Mutations in an antibody Fv against a Hyphomicrobiaceae SCP2 domain-containing protein

Target, the SCP2 domain-containing protein: MCSSGDPINVIEKLQNLVNDDAALVNRGRWMSADMLLQIGDTGHLVEIRKGRIENVSPANVYVTPYDFKIRGTEEAWQEFWKPLPKPRHHDIIALIREGKMQMEGNIEMAMANFLTLKLMLEKPRKVGGAS

Starting Fv, with heavy (HC) and light (LC) chains each numbered sequentially: VH: DVQLQESGPSLVKPSQTLSLTCSVTGDSIGSGYWSWIRKFPGNRLEYMGYVTGSGKTYYNPSLKSRISITRDTSKNQYYLDLNSVTTEDTATYYCANYRPYYWGQGTLVTVSA VL: DIVLTQSPATLSVTPGNSVSLSCRASQSIRDNLHWYQQKSHESPRLLIKFATFRMSGIPSRFSGSGSGTDFTLSINSVETEDFGMYFCQQTHNRHYTFGGGTKLEIK

Structure prediction before any mutation:
């Protein structure tokens, strides 16, 4: 029962979690984007093509090109990925309102695909639950 | 592509501090996790800890009283200091990114009188 | 500490045959198990992350399975380049630990 909710572990599992969900991949089939997920001063580039995650790799948050970035503290990402997050920590928009996360870059692209992004980012909750 | 290269002495006397440098090319260490791992004779691997670009650290509890991992982002280098070594610290030391994705070539450090 | 026990310690195989390497965790680590290969005079190479995800560039004859406490690395039709050491690693908690290794050698 250790804290296996290390956000980096969660990000690195996204590829399998998303790609193994055919309904989610189909729902997101119109989205292709390079999404940078930032935890503190560390980052991962998530390469999305037609709703599939083609690659997840460590990325320098200062120099890596991306379409949009979602940045938060380790604590914010840990709370977001709990099976039952605290109120106002249950989605990315709520966390932005609380000042615990920020979205940067092509926000229009991110918001146009927001339902798909929400479902992708929440996949670890349903599978891991308690981690 | 990220490349990591260890440097430092190959022989250290007991009770002294083992100090190693990792030089990183192909990426800036101002972002990410920068780790040290060692391999003992007999092929046992031990994850020693990491430092982030901002200087946040994690240390293996078995080493916490003796280990320090630091970095110098202007030189794109990070460092291992292991205090009060004994012959049981003889190992090949690797620098690595994250947990890891890439490993350096490794450097053998022998602790001997 | 989460202890990972690899077996066998040495596995002798004729090229072309298939083998399975075992890694068992002292407590559930879910799928937070990774496999590395280290050939003589080389640095370790990550083969499989999170029990089953084969890294880019790794031949399809390598596969991983398992969850919880019991994990397996399978190599179908072993090639001469596959001989060397294989290590499992858990990242279930931040105190990452490795298994003791399995040496794959020519029979």
């Amino acid at each position: 029962m250790c804290s296996s909710g290390d956000p980096i572990n969660v990000i690195e599992k996204l590829q399998n979690l998303v790609n193994d969900d055919a309904a989610l991949v189909n729902r997101g089939r119109w989205m292709s984007a390079d999404m940078l997920l930032q935890i503190g001063d560390t980052g991962h580039l998530v390469e999305i093509r037609k709703g599939r995650i083609e690659n997840v790799s460590p990325a320098n948050v200062y120099v890596t090109p991306y379409d949009f970035k979602i940045r938060g503290t380790e604590e914010a990402w840990q709370e977001f990925w709990k099976p039952l997050p605290k109120p106002r920590h249950h989605d990315i928009i709520a966390l932005i309102r609380e000042g615990k996360m920020q979205m940067e870059g092509n926000i229009e692209m991110a918001m146009a695909n927001f339902l798909t992004l929400k479902l992708m980012l929440e996949k670890p909750r349903k599978v891991g639950g308690a981690s | 592509d990220v490349q990591l290269q260890e440097s430092g002495p190959s022989l250290v006397k007991p009770s002294q501090t083992l100090s190693l440098t990792c030089s990183v090319t192909g990426d800036s260490i101002g972002s990410g996790y920068w780790s040290w791992i060692r391999k003992f004779p007999g092929n046992r691997l031990e994850y020693m800890g990491y430092v982030t670009g901002s200087g946040k650290t994690y240390y293996n509890p078995s080493l916490k009283s003796r280990i320090s991992i630091t970095r110098d982002t202007s030189k794109n280098q990070y460092y291992l200091d292991l205090n009060s070594v004994t012959t049981e610290d003889t190992a090949t030391y690797y620098c690595a990114n994250y947990r890891p994705y890439y490993w350096g070539q490794g450097t053998l450090v022998t602790v001997s009188a | 500490d989460i202890v990972l026990t690899q077996s066998p310690a040495t596995l002798s195989v004729t090229p072309g045959n298939s083998v399975s390497l075992s890694c068992r965790a002292s407590q559930s680590i879910r799928d937070n198990l990774h496999w590395y290969q280290q050939k003589s005079h080389e640095s370790p190479r990550l083969l499989i992350k999170f029990a089953t995800f084969r890294m880019s560039g790794i031949p399809s004859r390598f596969s991983g399975s398992g969850s919880g406490t019991d994990f397996t690395l399978s190599i179908n039709s072993v090639e001469t380049e596959d001989f060397g050491m294989y290590f499992c690693q858990q990242t279930h908690n931040r105190h990452y630990t490795f298994g003791g290794g399995t040496k794959l050698e020519i029979k």

All structures and binding effects described here are computed, and none has been measured.

The first candidate carries HC p.Gly32Thr and p.Tyr33Ser. Predicted verdict: a large loss. In the template, HC Gly32 makes a backbone-to-backbone hydrogen bond with target Asp41, and HC Tyr33 rests against target Ile8 and Thr42. The candidate yields no reliable complex. Threonine may crowd the backbone contact, while serine cannot fill the space of a ring.

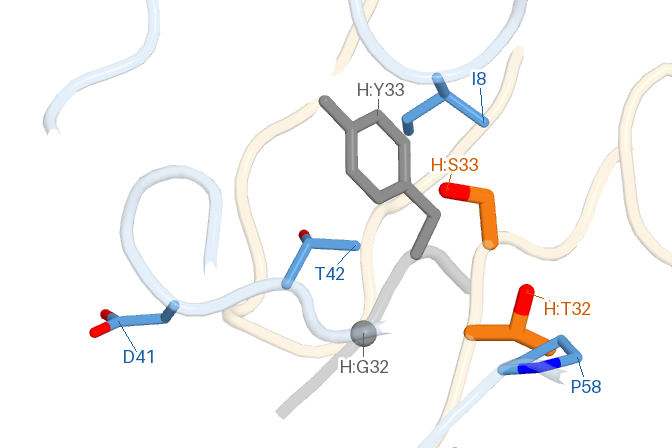
HC p.Gly32Thr and p.Tyr33Ser with target Ile8, Asp41, Thr42 and Pro58; old side chains are gray, new ones orange and target residues blue. Each close-up shows one of several predicted models, with close polar atoms joined by dashes; the text follows the consensus of the predictions, so the two can differ.

The HC p.Gly32Tyr, LC p.Tyr96His variant is predicted to bind far less avidly than the template. Its placement is uncertain. LC Tyr96 only grazes target Asp6 in the template, so the likelier cause is a bulky ring where glycine allows a close approach to target Asp41.

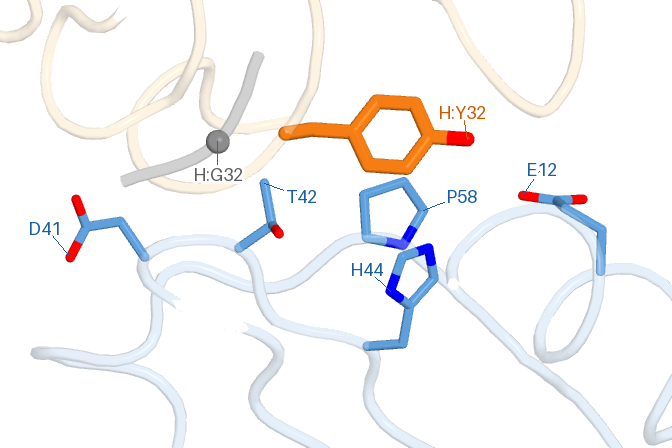
HC p.Gly32Tyr with target Glu12, Asp41, Thr42, His44 and Pro58.

HC p.Tyr33Trp and p.Lys56Tyr have this predicted consequence for complex formation: a large loss. No dependable binding geometry emerges. HC Lys56 has no persistent contact in the template, which suggests that tryptophan fits poorly against target Ile8 and Thr42.

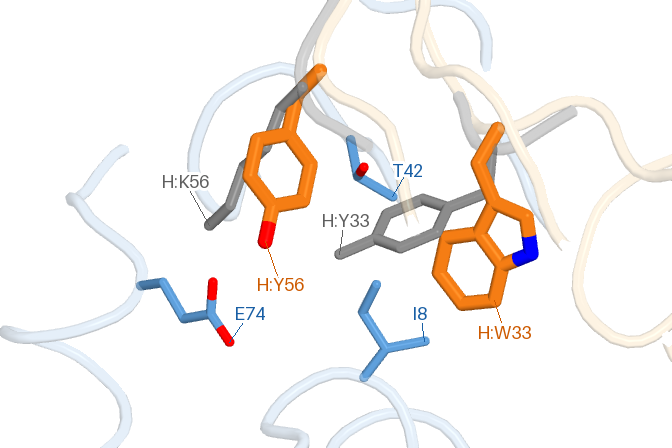
HC p.Tyr33Trp and p.Lys56Tyr with target Ile8, Thr42 and Glu74.

The binder is next changed by HC p.Asp27Ser and LC p.Asn32Gln. What follows for predicted binding is severe impairment. The original residues hydrogen-bond to target Asn60 and Lys13, respectively. A shorter side chain and a longer one may each miss their partner, but the modelled complex is too uncertain to tell.

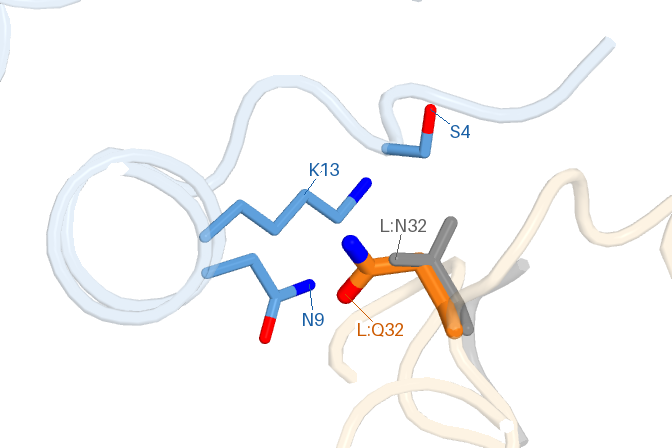
LC p.Asn32Gln, laid onto the earlier design's pose, with target Ser4, Asn9 and Lys13.

In the HC p.Ser31Pro, LC p.Thr52Ser variant, the modelled interaction is greatly weakened. HC Ser31 normally hydrogen-bonds to the backbone of target Asp41 and Val61 and lies against Asn60 and Tyr62, whereas LC Thr52 merely brushes target Asn16. Proline has no hydrogen-bond donor and constrains the loop, which may be why no credible complex forms.

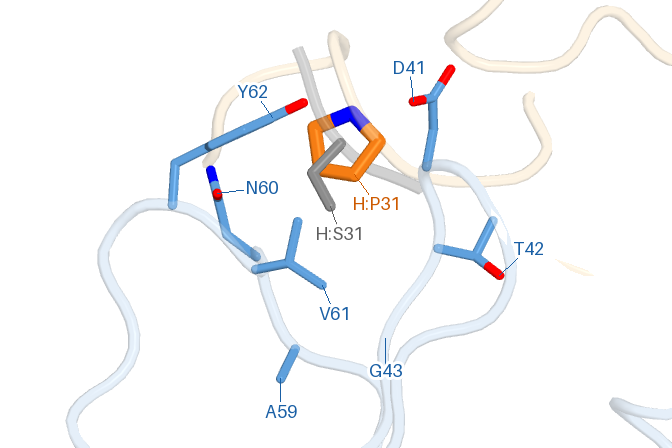
HC p.Ser31Pro with target Asp41, Thr42, Gly43, Ala59, Asn60, Val61 and Tyr62.

LC p.Phe53Arg and p.Asn93Thr are assessed together. Predicted verdict: a large gain, and the candidate becomes the template. LC Phe53 lies against target Gln15 and Asn16, and arginine keeps the Asn16 contact. LC position 93 gives up a marginal touch on target Ser3. Elsewhere, HC Thr52 and Arg99 gain packing on target Asp41 and Ile8, respectively, while HC Ser54 loses its backbone bond to Asp41. Arginine plausibly suits this polar helix surface better than a phenyl ring, though the contacts do not explain the size of the gain.

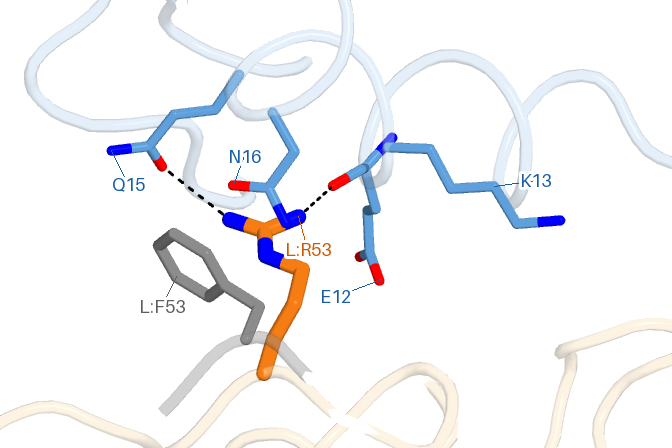
LC p.Phe53Arg with target Glu12, Lys13, Gln15 and Asn16.

The HC p.Asp27Ser, p.Gly32Thr variant is expected to bind much less avidly than the new template. Both mutations alter CDR-H1 residues that bond to target loops, at Asn60 and Asp41, and no position on the target is well supported. Each has now appeared in different unfavorable pairs, but neither has been tested alone.

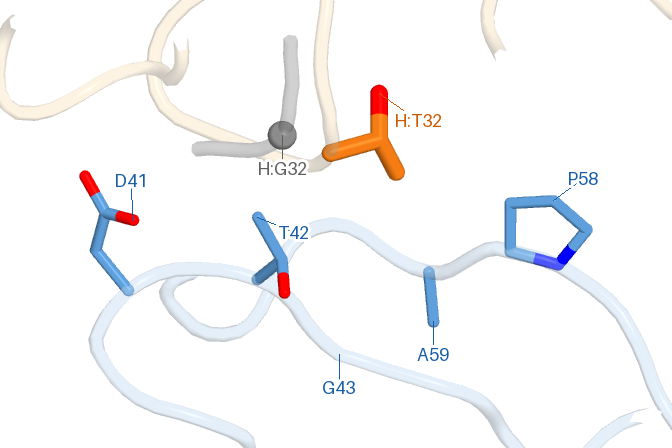
HC p.Gly32Thr with target Asp41, Thr42, Gly43, Pro58 and Ala59.

For HC p.Tyr101Gly with LC p.Arg30Asp, the computed consequence for complex formation is a large loss. Glycine gives up the ring's packing on target Pro58. The binder shifts, and CDR-H1 loses hydrogen bonds to target Asn60 and Val61. LC Asp30 forms a salt bridge with target Lys126 where arginine had no lasting contact, but this apparently cannot compensate.

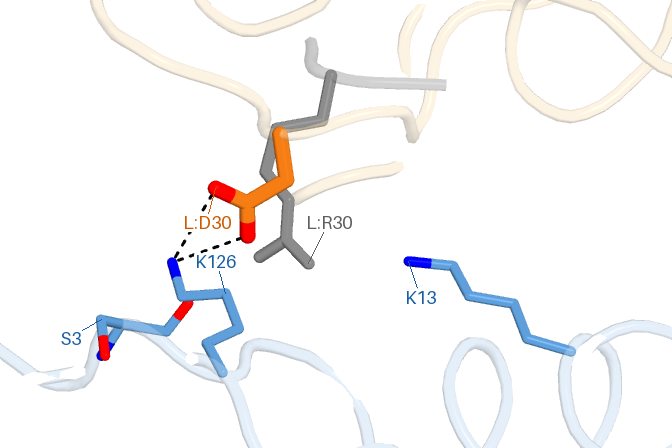
LC p.Arg30Asp with target Ser3, Lys13 and Lys126.

The binder is changed by HC p.Thr52His and LC p.Arg53Lys. Severe impairment of binding is predicted. In the template, HC Thr52 packs against and hydrogen-bonds to target Asp41, and LC Arg53 lies on target Asn16. Histidine may crowd the Asp41 loop, and lysine lacks arginine's flat guanidinium group, but without a trustworthy structure the cause stays open.

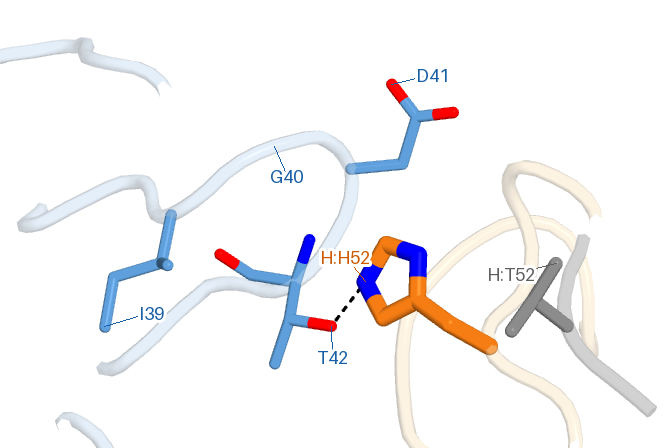
HC p.Thr52His with target Ile39, Gly40, Asp41 and Thr42.

In the HC p.Ser54Asn, LC p.Asn32Asp variant, the predicted interaction is strengthened, and both mutations enter the template. At LC position 32, a hydrogen bond to target Lys13 becomes a salt bridge, adding negative charge beside LC Asp31. HC Asn54 replaces serine's hydrogen bond to target Asp41 with packing and a backbone bond. HC Thr52 moves from Asp41 to target Thr42, while HC Tyr33 gains a hydrogen bond to Thr42 and packing on target Pro7. HC Arg99 loses a salt bridge to target Asp6. Charge pairing and a closer loop fit may both contribute.

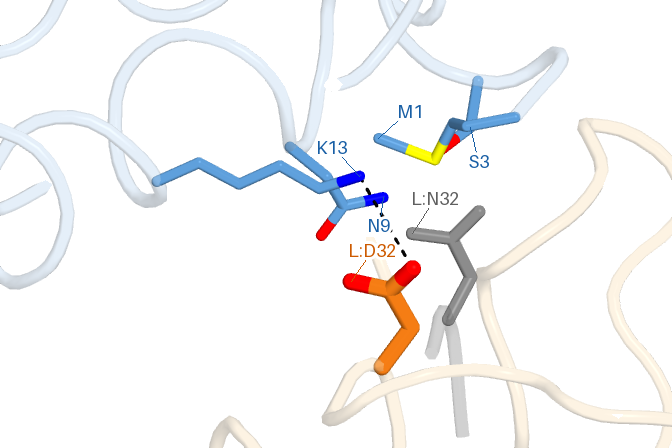
LC p.Asn32Asp with target Met1, Ser3, Asn9 and Lys13.

HC p.Arg99Asn and LC p.Arg30Asp are assessed next. Predicted verdict: a gain, and both are carried forward. HC Arg99 offers a hydrogen bond to target Asn9 and a salt bridge to Glu12; asparagine instead packs on target Ile8 and hydrogen-bonds to Glu12. LC Asp30 makes no stable contact, where arginine grazed target Val127, and LC Lys49 loses a bond to the backbone of target Val56. The compact amide may fit better against the helix, although the contacts give no clear reason. The return of LC Asp30 here suggests that HC p.Tyr101Gly drove the earlier loss.

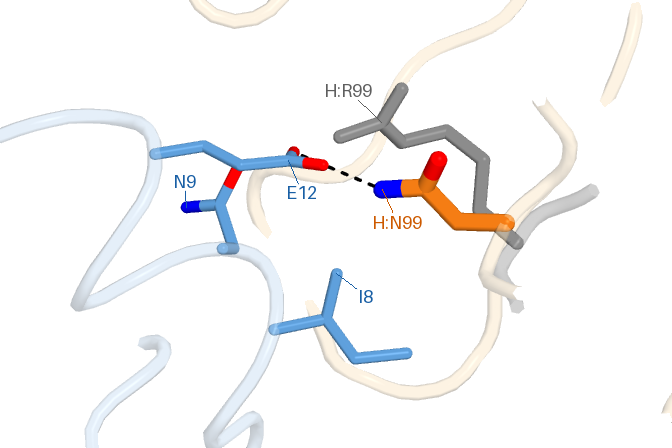
HC p.Arg99Asn with target Ile8, Asn9 and Glu12.

The HC p.Ser31Thr, p.Tyr50Arg variant is predicted to bind far less avidly than the template. HC Thr31 keeps most of serine's contacts but loses the bond to the backbone of target Val61. HC Arg50 forms a salt bridge with target Asp6, where tyrosine skimmed Pro7 and Ile8. However, HC Ser28 loses its bond to target Asn60, and HC Tyr33 and Thr52 lose their respective bond and packing with target Thr42. The new charge pair seems a poor exchange for these loop contacts.

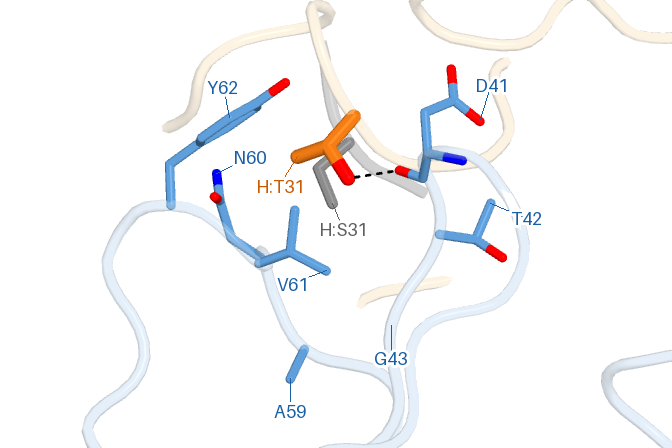
HC p.Ser31Thr with target Asp41, Thr42, Gly43, Ala59, Asn60, Val61 and Tyr62.

HC p.Asn54Ser and p.Tyr58Leu have this modelled consequence for binding: a large loss. The restored HC Ser54 hydrogen-bonds to target Asp41, as does HC Thr52, but asparagine's packing disappears. So do the HC Tyr33 bond and Thr52 packing at target Thr42, and a bond from HC Tyr98 to the backbone of target Gly43. Neither residue at HC position 58 holds a target contact. This supports a role for HC Asn54 in seating the loop, although an indirect effect of leucine remains possible.

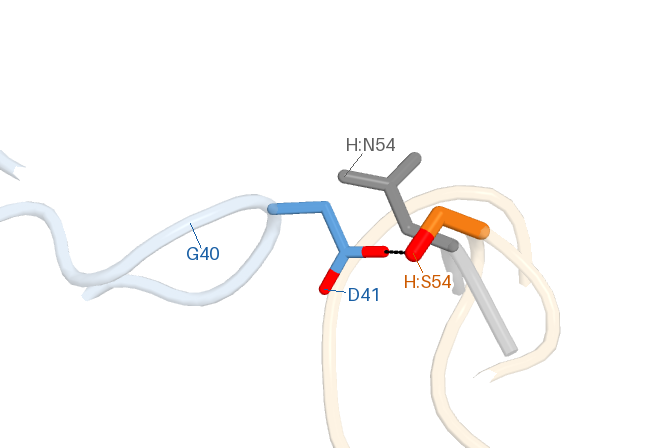
HC p.Asn54Ser with target Gly40 and Asp41.

The binder is changed by HC p.Thr52Tyr and p.Tyr101Ser. What follows in the prediction is marked impairment. Serine loses the hydrogen bond to target Glu12 and the packing on Glu12 and Pro58. HC Tyr52 keeps the contact with target Thr42 and reaches the backbone of Gly43 and Ala59, but the binder shifts, and CDR-H1 loses bonds to target Asn60 and Asp41. As with glycine, a small residue at HC position 101 accompanies displacement, suggesting that the ring steadies the complex.

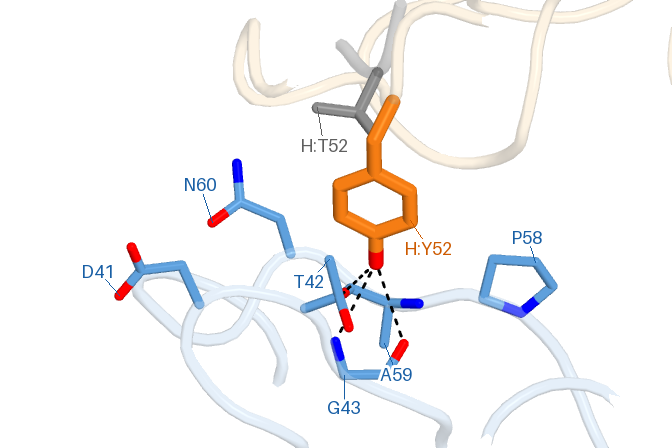
HC p.Thr52Tyr, with the old binder laid onto the new pose, and target Asp41, Thr42, Gly43, Pro58, Ala59 and Asn60.

In the HC p.Thr52Asp, p.Tyr101Leu variant, the computed interaction is greatly weakened. No convincing complex is found. Aspartate replaces a residue packed on target Thr42 and may be repelled by neighboring Asp41, while leucine has no hydroxyl to offer target Glu12.

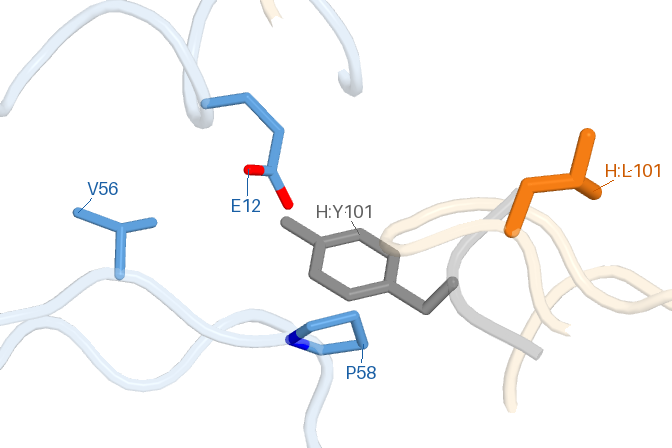
HC p.Tyr101Leu with target Glu12, Val56 and Pro58.

HC p.Tyr33Trp is assessed with LC p.Tyr96Asp. Predicted verdict: a large loss. In this template, HC Tyr33 packs on target Pro7, Ile8 and Thr42 and hydrogen-bonds to Thr42, while LC Tyr96 packs on and bonds to target Asp6. The candidate cannot be placed reliably. Tryptophan may again be too large, and aspartate would bring like charges together.

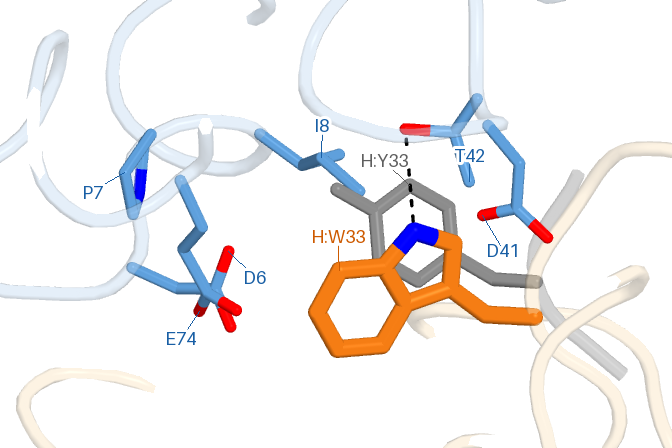
HC p.Tyr33Trp with target Asp6, Pro7, Ile8, Asp41, Thr42 and Glu74.

The HC p.Tyr101Ile, LC p.Phe50Leu variant is expected to bind much less avidly than the template. Isoleucine retains packing on target Pro58 but loses Glu12, and leucine retains target Glu12 and Lys13 but loses Asn9. HC Asn99 gains a bond to Asn9, yet the bonds to target Thr42 and Gly43 disappear. Aliphatic side chains seem to cover only part of the surface these rings span.

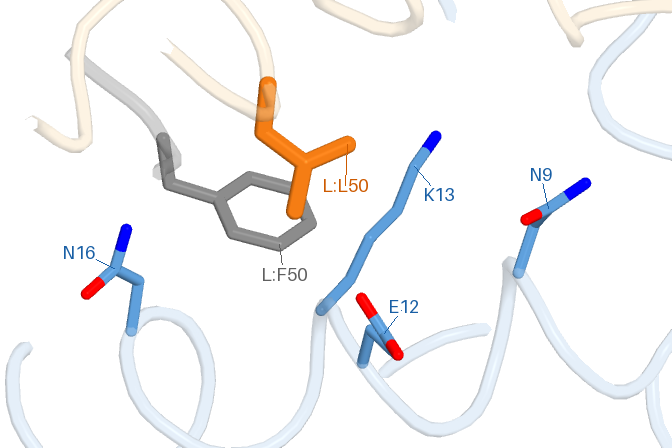
LC p.Phe50Leu with target Asn9, Glu12, Lys13 and Asn16.

The best design carries HC p.Ser54Asn and p.Arg99Asn with LC p.Arg30Asp, p.Asn32Asp, p.Phe53Arg and p.Asn93Thr. It is predicted to bind far better than the starting Fv, with a confidently modelled interface.

Final sequence: VH: DVQLQESGPSLVKPSQTLSLTCSVTGDSIGSGYWSWIRKFPGNRLEYMGYVTGNGKTYYNPSLKSRISITRDTSKNQYYLDLNSVTTEDTATYYCANYNPYYWGQGTLVTVSA VL: DIVLTQSPATLSVTPGNSVSLSCRASQSIDDDLHWYQQKSHESPRLLIKFATRRMSGIPSRFSGSGSGTDFTLSINSVETEDFGMYFCQQTHTRHYTFGGGTKLEIK

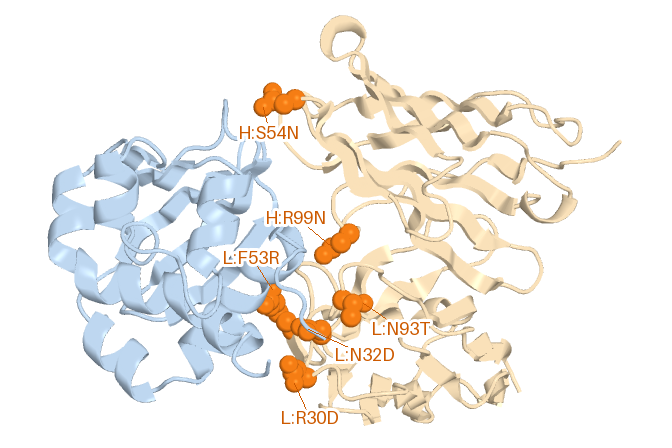
The whole final complex, with the target in pale blue, the binder in pale orange and side chains that differ from the start as orange spheres.

Because mutations were tested in pairs, preferences at single positions are inferences. Along the target helix from Pro7 to Asn16, the predictions favor aromatic packing combined with matched polar groups. HC Tyr33 and Tyr98 cover target Ile8, HC Tyr101 spans target Glu12 and Pro58, and LC Phe50 lies across target Asn9, Glu12 and Lys13. LC Asp31 and Asp32 pair with target Lys13, HC Asn99 and LC Lys49 engage Glu12, and LC Thr91 bonds to Asn9. LC Arg53 now hydrogen-bonds to target Gln15 and the Glu12 backbone, while LC Tyr96 holds nearby target Asp6.

Around target Asp41, Thr42 and Asn60 to Tyr62, the predictions favor compact residues that preserve close hydrogen bonding: HC Asp27, Ser28, Ser31, Gly32, Thr52 and Asn54. They disfavor added bulk at HC positions 31, 32 and 52, replacement of the interface aromatics, acidic residues facing target Asp6 or Asp41, and new peripheral salt bridges that come at the expense of these loop contacts.